Recognition of the thioesterase THEM4 by a nanobody

The target was the acyl-coenzyme A thioesterase THEM4 of Stecheria intestinalis, and the binder was a 120-residue nanobody.

Target sequence: MLNYDHDLICGVKNPIGLKIPISARNGEASCEWTVTENFVGYDTILHGGIIASILDNLMIFACRSQMELDLVTANLNVNYRHFAHVGDHLSGFGRMVSNEPGSRKVFAEAKLYCDNTLIAEASGINVIVYPK

Starting nanobody: QVQLQESGGGSVQAGGSLRLSCVASGSISGIDIYDWYRQAPGKQRELVAGIDSDGNTAYGDFVKGRFTISRDNAKNTVYLQMDSLKPEDTAVYYCAAARISDDFGDPAYWGHGTQVTVSS

Modelled complex:
């Protein structure tokens, strides 16, 4: 299984990472994070690349929790709906959508909210890879 | 594009061994995965073994340690060593190739196949 201890988002051993715990079970993943100033793009606005990375992490862990296999991201499509700011409390949700039997492709989705406001949403294709 | 050519098939008695080869040519830069599949008459094609560019491998459950996939990057060749062969292993064996970025890991290129026949 791939080791995520140094992952930018969830890695507890990444000295510059967000260290966001990700809960994942039965093809669904969730997380919560209060935006800190180290991850702005400009002014107090959370960097869009960090948003994309959180969404990607949610999808990978959702798929991993259902498939019980290692996966890598091959496609990530993000739509940004509203800005998030330093101090905002974010709630993220990811889910595995589908995998056809015999295919290495696993489709997934994720969403990121601040309260009831959708900040961003993603879809993607994760690819099952061989174990080390 | 990508051409895959299998060789090494043939007839063998149960318990015997064969080594299949697959030579890749053409636009092979960026291929992430090479696989061996097999198909017996009247059955669906099934994965036998796969190897990625880092040398990590996977095998179909029916293999049970009897087969070994390997590669020689200098010769652009992928091998399948088949030991302890059983009549149930009788099939056409196909080499296949895929890219993660373009093919999302599912085989996009196929060889013509090589026949393996295992008699009782």
């Amino acid at each position: 299984m791939l080791n995520y201890d140094h992952d930018l988002i969830c890695g507890v051993k990444n000295p510059i990472g967000l260290k966001i715990p990700i809960s994942a079970r039965n093809g669904e993943a969730s997380c919560e994070w209060t935006v800190t100033e180290n991850f702005v793009g400009y002014d107090t606005i959370l960097h869009g690349g960090i948003i994309a990375s959180i969404l990607d992490n949610l999808m990978i862990f959702a798929c991993r929790s259902q498939m019980e296999l290692d996966l890598v991201t091959a496609n990530l499509n993000v739509n940004y709906r509203h800005f998030a700011h330093v101090g905002d409390h974010l709630s993220g949700f990811g889910r595995m959508v589908s995998n056809e039997p015999g295919s290495r492709k696993v489709f997934a989705e994720a969403k990121l909210y601040c309260d009831n406001t959708l900040i961003a949403e993603a879809s993607g294709i994760n690819v099952i890879v061989y174990p080390k | 594009q990508v051409q895959l050519q299998e060789s090494g098939g043939g007839s063998v008695q149960a318990g015997g061994s064969l080594r299949l080869s697959c030579v890749a040519s053409g636009s092979i830069s960026g291929i992430d995965i090479y696989d061996w599949y097999r198909q017996a008459p009247g059955k669906q094609r099934e994965l036998v073994a796969g190897i990625d560019s880092d040398g990590n491998t996977a095998y179909g459950d029916f293999v049970k340690g009897r087969f070994t996939i390997s590669r020689d990057n200098a010769k652009n060749t992928v091998y399948l060593q088949m030991d302890s062969l059983k009549p149930e292993d009788t099939a056409v064996y196909y080499c296949a190739a895929a890219r993660i970025s373009d093919d999302f890991g599912d085989p996009a290129y196929w060889g013509h196949g090589t026949q393996v026949t295992v008699s009782s």

Residues were numbered sequentially along each chain, without an antibody scheme. The site combined target loops at Glu68–Leu69, Glu100–Arg104 and Val129–Lys132 with the strand residues Ala74, Asn99, Lys105, Val127 and Ile128. Initially, the binder's CDR1 met target Arg104 and Tyr130, CDR2 lay along Tyr130–Lys132, and CDR3 covered Ser103–Lys105 and the adjoining strands.

All structures and binding outcomes were computed, and none was checked by experiment. Each mutant was built from, and compared with, the best nanobody so far, called the template.

1. The binder mutations Gly105→Ala + Asp106→Tyr came first: predicted binding worsened greatly. In the template, the Gly105 backbone had hydrogen-bonded to target Arg104, and Asp106 to target Ser103 and the Arg104 backbone. The mutant could not be placed reliably on the target. Added bulk or loss of the carboxylate may have disrupted this close polar fit, but the mutations were not tested separately.

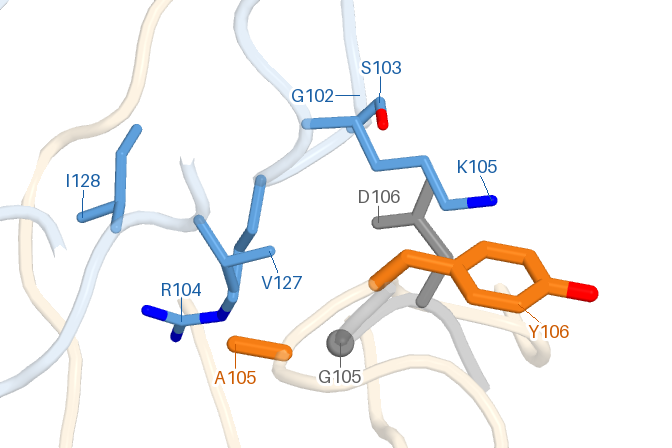
Gly105→Ala + Asp106→Tyr near target Ser103, Arg104 and Lys105, with old side chains gray, new ones orange and target residues blue. The close-ups each come from a single predicted structure, whose polar contacts are dashed; the description keeps to bonds found in a majority of the models.

2. When Phe104→Glu + Gly105→Glu were made in CDR3, modelled binding fell sharply. Phe104 had rested against target Ala74, Lys105, Ile125 and Val127, a largely nonpolar patch. No dependable complex emerged despite the positive target residues nearby, perhaps because burying carboxylates was costly or because the loop needed its glycine.

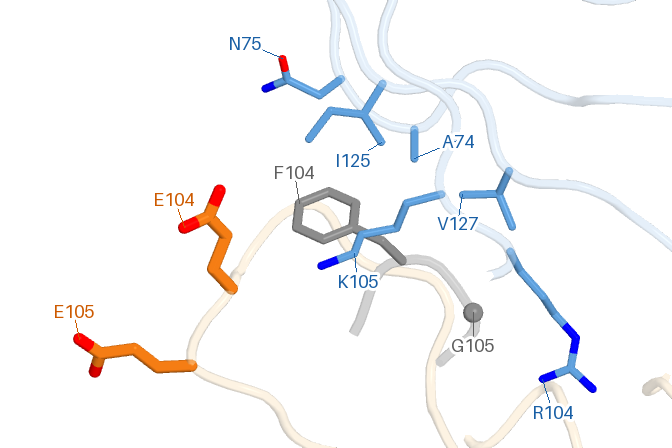
Phe104→Glu + Gly105→Glu, laid onto the template's pose, near target Ala74, Arg104, Lys105 and Val127.

3. Introducing Asp52→Ser + Gly105→Pro gave a large decline in predicted binding. Asp52 in CDR2 had only grazed target Tyr130, whereas Gly105 had bonded to target Arg104. Proline restricts the backbone and lacks an amide hydrogen, making it the likelier cause, although the mutant's position was too uncertain to confirm this.

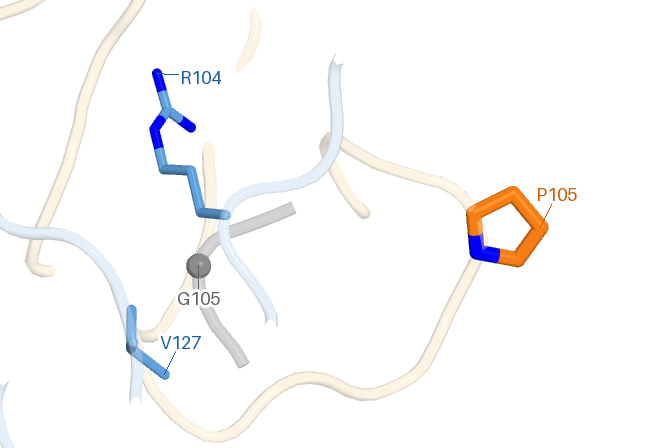
Gly105→Pro, laid onto the template's pose, beside target Arg104 and Val127.

4. Next came Asp52→Tyr + Thr57→Asn in CDR2: predicted binding improved. Where aspartate had made scant contact, Tyr52 packed against target Tyr130 and hydrogen-bonded to its backbone, while binder Asn56 gave up its packing on that residue. Asn57, like the threonine, only brushed target Tyr130 and Pro131. The contacts suggested that tyrosine's longer reach and aromatic surface helped, though no mutant isolated it. Both mutations entered the template.

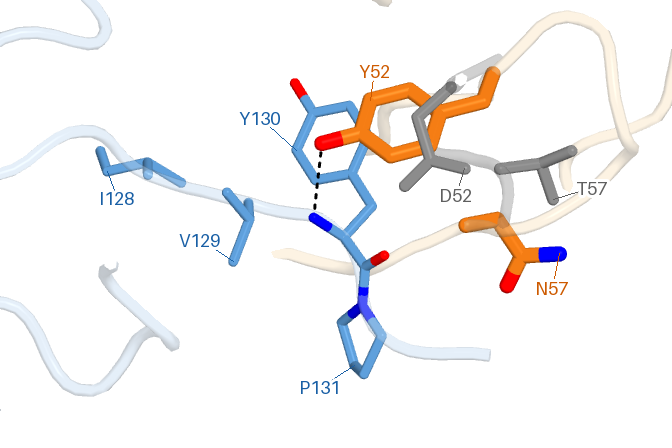
Asp52→Tyr + Thr57→Asn beside target Ile128 through Pro131.

5. With Phe104→Trp + Asp106→Ser in CDR3, computed binding dropped steeply. In this template, Asp106 had formed a salt bridge with target Lys105 in addition to its hydrogen bonds. Serine removed that charge, while tryptophan enlarged the ring facing target Ala74 and Val127. No credible binding mode remained to show which change mattered.

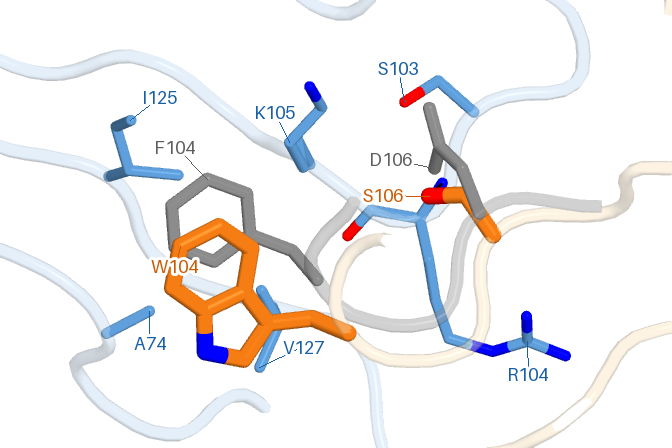
Phe104→Trp + Asp106→Ser near target Ala74, Ser103, Lys105 and Val127.

6. Introducing Ile33→Pro + Asp106→Ile brought a severe loss of predicted binding. Ile33 in CDR1 had lain against target Arg104 and Tyr130, and proline could have distorted its loop. Isoleucine at 106 had no polar side chain to offer target Ser103 or Lys105. Either change might have explained why the mutant found no well-defined pose.

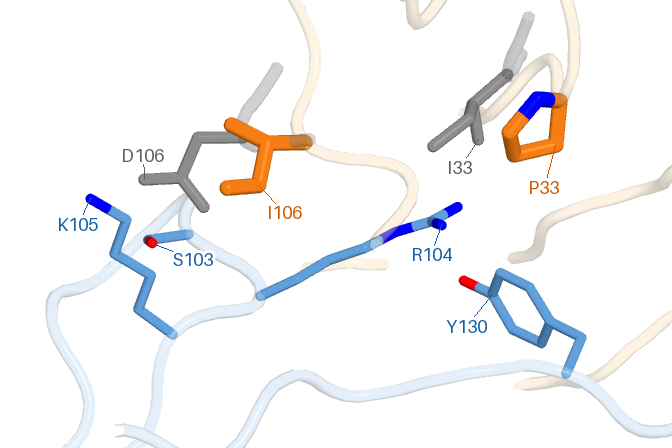
Ile33→Pro + Asp106→Ile near target Ser103, Arg104, Lys105 and Tyr130.

7. The pair examined here was Asp103→Ser + Asp106→Asn: modelled binding became far worse, and the placement unreliable. Both CDR3 aspartates had formed salt bridges with target Lys105. Because asparagine roughly preserves aspartate's size and can still hydrogen-bond, the result suggested that negative charge mattered on this loop, without showing at which position.

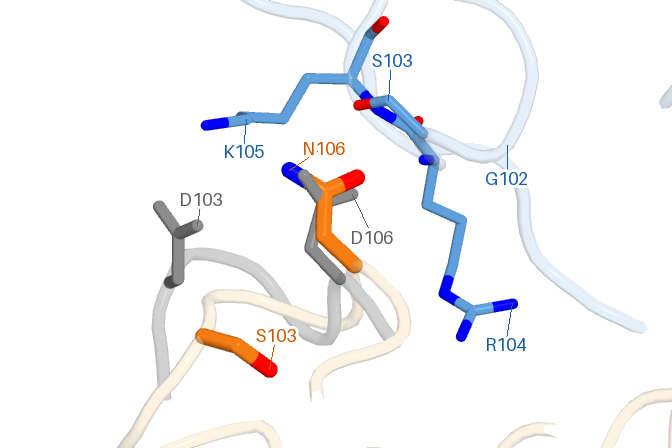
Asp103→Ser + Asp106→Asn, laid onto the template's pose, beside target Gly102 through Lys105.

8. When Ile33→Leu + Asp35→Ser were made in CDR1, predicted binding went far down. Asp35 had linked both sides of the site, forming a salt bridge with target Arg104 and a hydrogen bond with target Tyr130. Short, neutral serine probably could not do the same, and leucine may have altered the neighboring packing. The mutant yielded no trustworthy contacts to distinguish these effects.

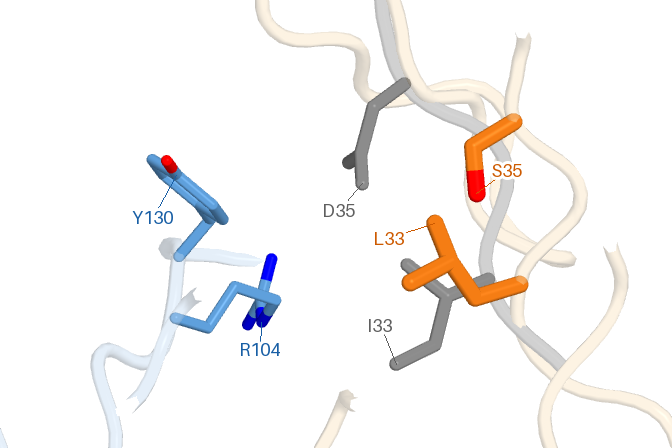
Ile33→Leu + Asp35→Ser beside target Arg104 and Tyr130.

9. Introducing Gly50→Val alone produced a large decline in computed binding. This CDR2 glycine had scarcely touched target Tyr130, yet with valine the nanobody had no convincing position on the target. Glycine plausibly served by leaving room for the target's ring or by allowing a backbone shape that a branched side chain disfavored.

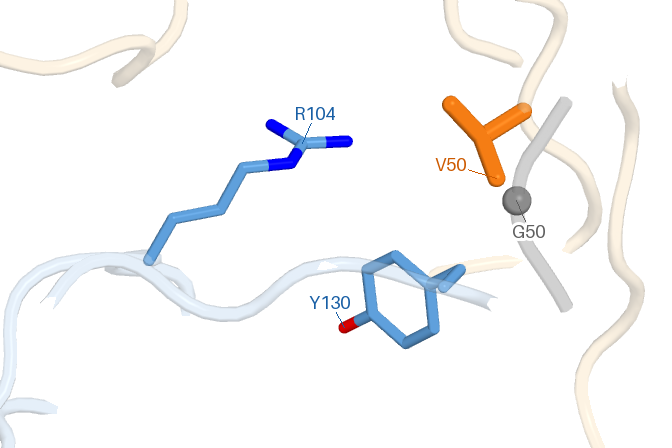
Gly50→Val beside target Arg104 and Tyr130.

10. Phe104→Trp was then examined by itself: predicted binding held about level. Tryptophan kept the packing against target Ala74, Lys105 and Val127 but lost Ile125, while binder Pro107 gained contact with target Gly102. The patch apparently tolerated a larger ring, which implicated Asp106→Ser, alone or in combination, in mutant 5. The template retained phenylalanine.

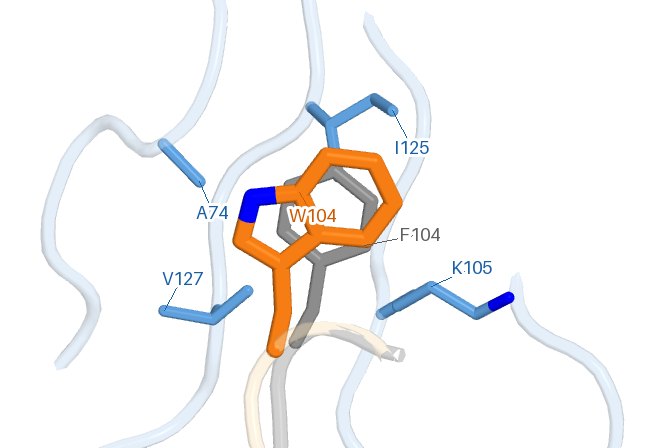
Phe104→Trp beside target Ala74, Lys105, Ile125 and Val127.

11. With Ile100→Lys + Phe104→Trp in CDR3, predicted binding went up. Neither residue at binder position 100 touched the target consistently, and Trp104 now packed only against target Ala74. In the framework, Tyr37 traded a hydrogen bond to the target Gly102 backbone for packing on target Ser103, and Arg45 gained packing and a backbone hydrogen bond with Gly102. Binder Ile33 lost contact with target Tyr130, and binder Asp103 lost its salt bridge. Since tryptophan alone had been neutral, lysine seemed to contribute indirectly, perhaps by shifting how the nanobody sat. Both mutations were carried forward.

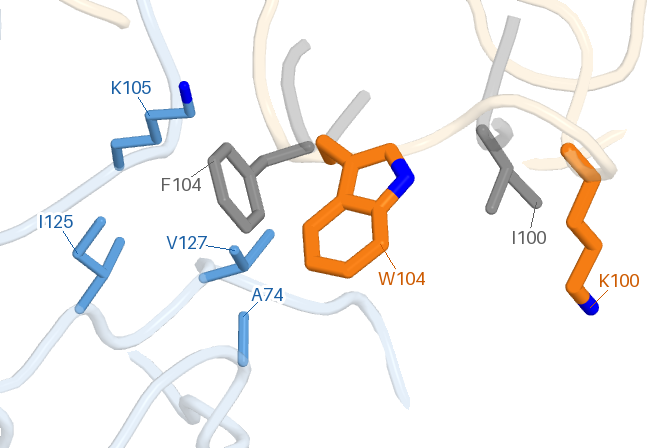
Ile100→Lys + Phe104→Trp, shown with target Ala74, Lys105, Ile125 and Val127.

12. Introducing Asn56→Asp + Pro107→Gly led to much poorer modelled binding and an uncertain pose. Asn56 in CDR2 had rested on target Pro131 and Lys132, while Pro107 in CDR3 had only skimmed target Gly102 and Ser103. Aspartate might have been expected to suit the lysine, so the contacts offered no clear explanation. Glycine may have loosened CDR3, or the new charge may have fitted poorly.

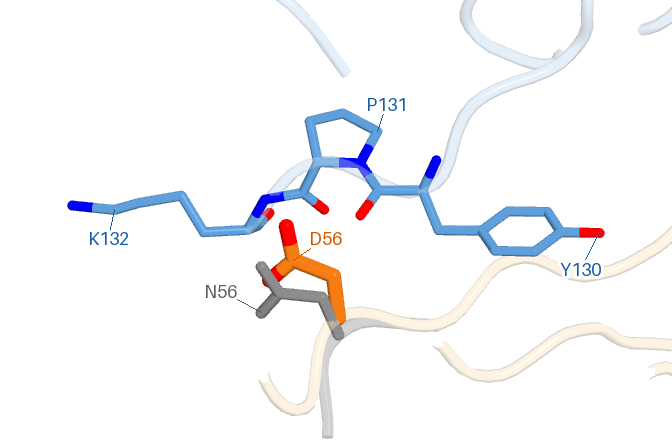
Asn56→Asp, laid onto the template's pose, beside target Tyr130, Pro131 and Lys132.

13. The mutation considered here was Tyr59→Gln in CDR2: computed binding improved. Tyrosine had lightly touched target Leu69, and glutamine touched target Pro131 just as lightly, so the benefit probably arose elsewhere. Binder Ile33, Leu47 and Tyr52 gained packing on target Tyr130, Arg104 and Lys132, respectively, and binder Asp61 no longer lay close to the like-charged target Glu68. These changes apparently outweighed the lost packing of binder Asn56 on target Pro131 and binder Ala58 on target Tyr130. Gln59 joined the template.

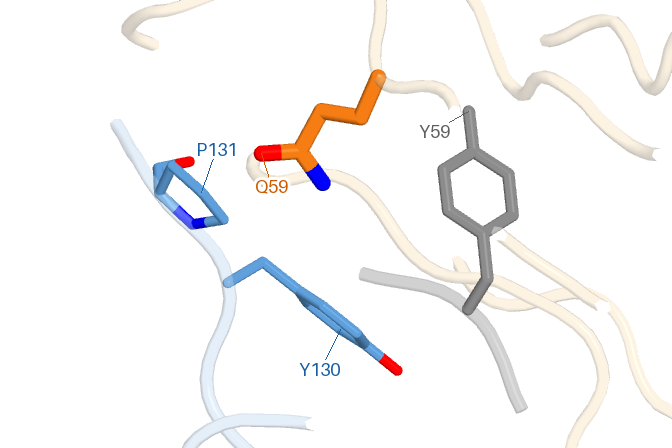
Tyr59→Gln near target Tyr130 and Pro131, with the old binder laid onto the new pose.

14. When Gly50→Tyr + Asn56→Tyr were made in CDR2, predicted binding fell heavily, leaving no reliable complex. Asn56 had packed against target Lys132 and hydrogen-bonded to its backbone, an arrangement that a large ring could have upset. Crowding at position 50, near target Tyr130, was also plausible given the earlier result with valine.

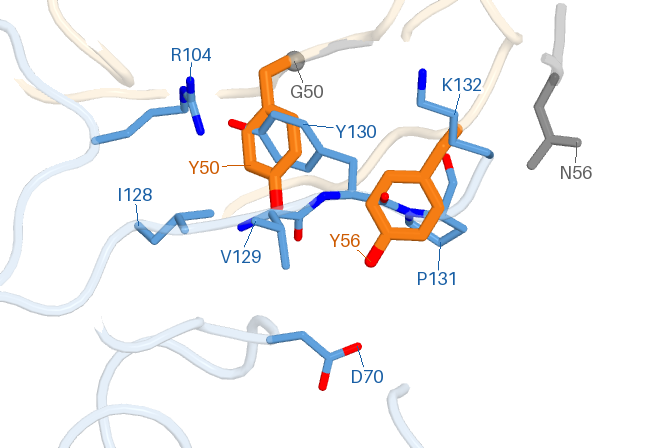
Gly50→Tyr + Asn56→Tyr, laid onto the template's pose, near target Arg104, Tyr130 and Lys132.

15. Introducing Ile33→Leu + Gln59→Ile caused a large decline in modelled binding. Leu33 still packed against target Arg104 and Tyr130, and Ile59 merely grazed target Leu69. Binder Ala58 regained target Tyr130, but binder Asp61 again approached target Glu68. Target Lys132 lost its packing with binder Tyr52 and its salt bridge with binder Asp54, and binder Phe62 left target Leu69. This partial reversal of mutant 13 pointed toward position 59, although leucine could not be cleared.

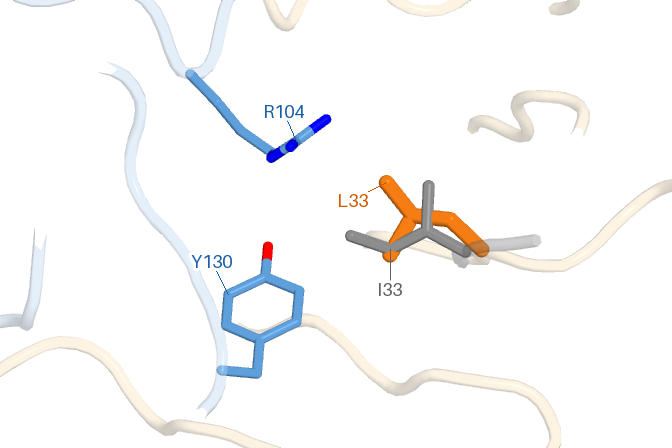
Ile33→Leu beside target Arg104 and Tyr130.

16. With Gly50→Pro + Tyr52→Ser in CDR2, predicted binding dropped far below the template's. Serine lost the tyrosine's packing and its hydrogen bond to the target Tyr130 backbone, and proline made only glancing contact with target Arg104, Ile128 and Tyr130. Binder Ile33 and Leu47 came away from Arg104, and binder Asp35 lost its bond to Tyr130. Renewed contacts from binder Asp106 to target Ser103 and Arg104 evidently did not compensate. Either mutation could have contributed.

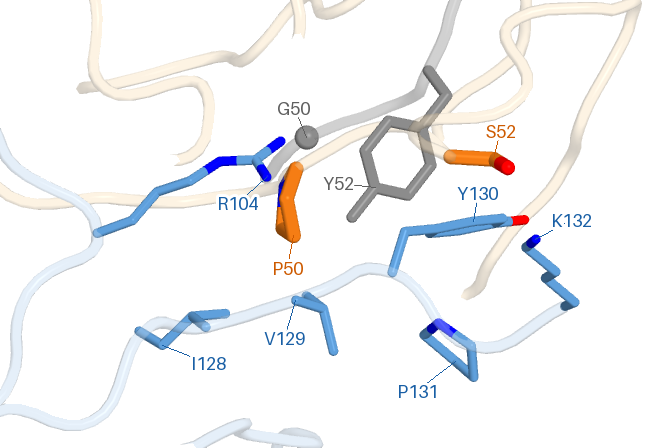
Gly50→Pro + Tyr52→Ser near target Arg104, Ile128, Tyr130 and Lys132.

The best design was mutant 13, which carried Asp52→Tyr + Thr57→Asn + Tyr59→Gln + Ile100→Lys + Phe104→Trp. Its interface was modelled with confidence, and its predicted binding was far better than that of the starting nanobody.

Final sequence: QVQLQESGGGSVQAGGSLRLSCVASGSISGIDIYDWYRQAPGKQRELVAGIYSDGNNAQGDFVKGRFTISRDNAKNTVYLQMDSLKPEDTAVYYCAAARKSDDWGDPAYWGHGTQVTVSS

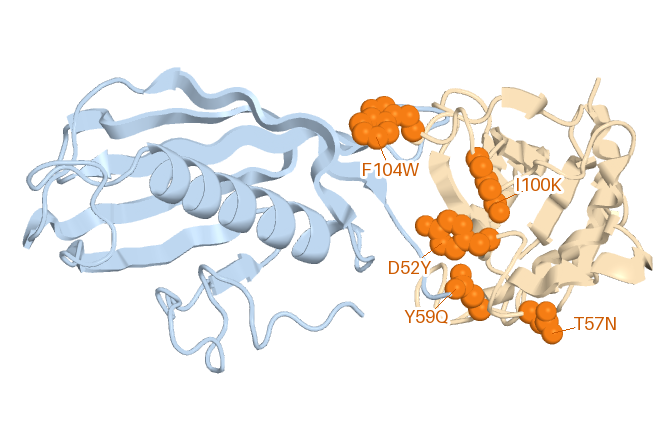
The final complex, with the target pale blue, the binder pale orange and side chains that differ from the start as orange spheres.

The predictions favored a binder that surrounded target Arg104 and Tyr130 with aliphatic side chains at 33 and 47, a carboxylate at 35, tyrosine at 52 and glycine at 50. Along target Ser103–Lys105, they favored the backbone hydrogen bonding of binder Gly105 and the charge of Asp106, even though the latter lay near target Glu100. An aromatic residue at binder position 104 suited the patch around target Ala74.

At the margins, binder Asp54 and Asn56 held target Lys132. Framework residues Tyr37, Gln44, Arg45 and Trp110 lined target Pro101–Ser103, while Phe62 and Lys64 met target Leu69 and Glu68, respectively. Binder Gln59, and Lys100 alongside Trp104, appeared to help indirectly.

The predictions argued against replacing binder Gly50 or Gly105, neutralizing Asp35 or Asp106, and bringing Asp61 close to target Glu68. Of these cautions, only the one at position 50 rested on a mutation tested alone.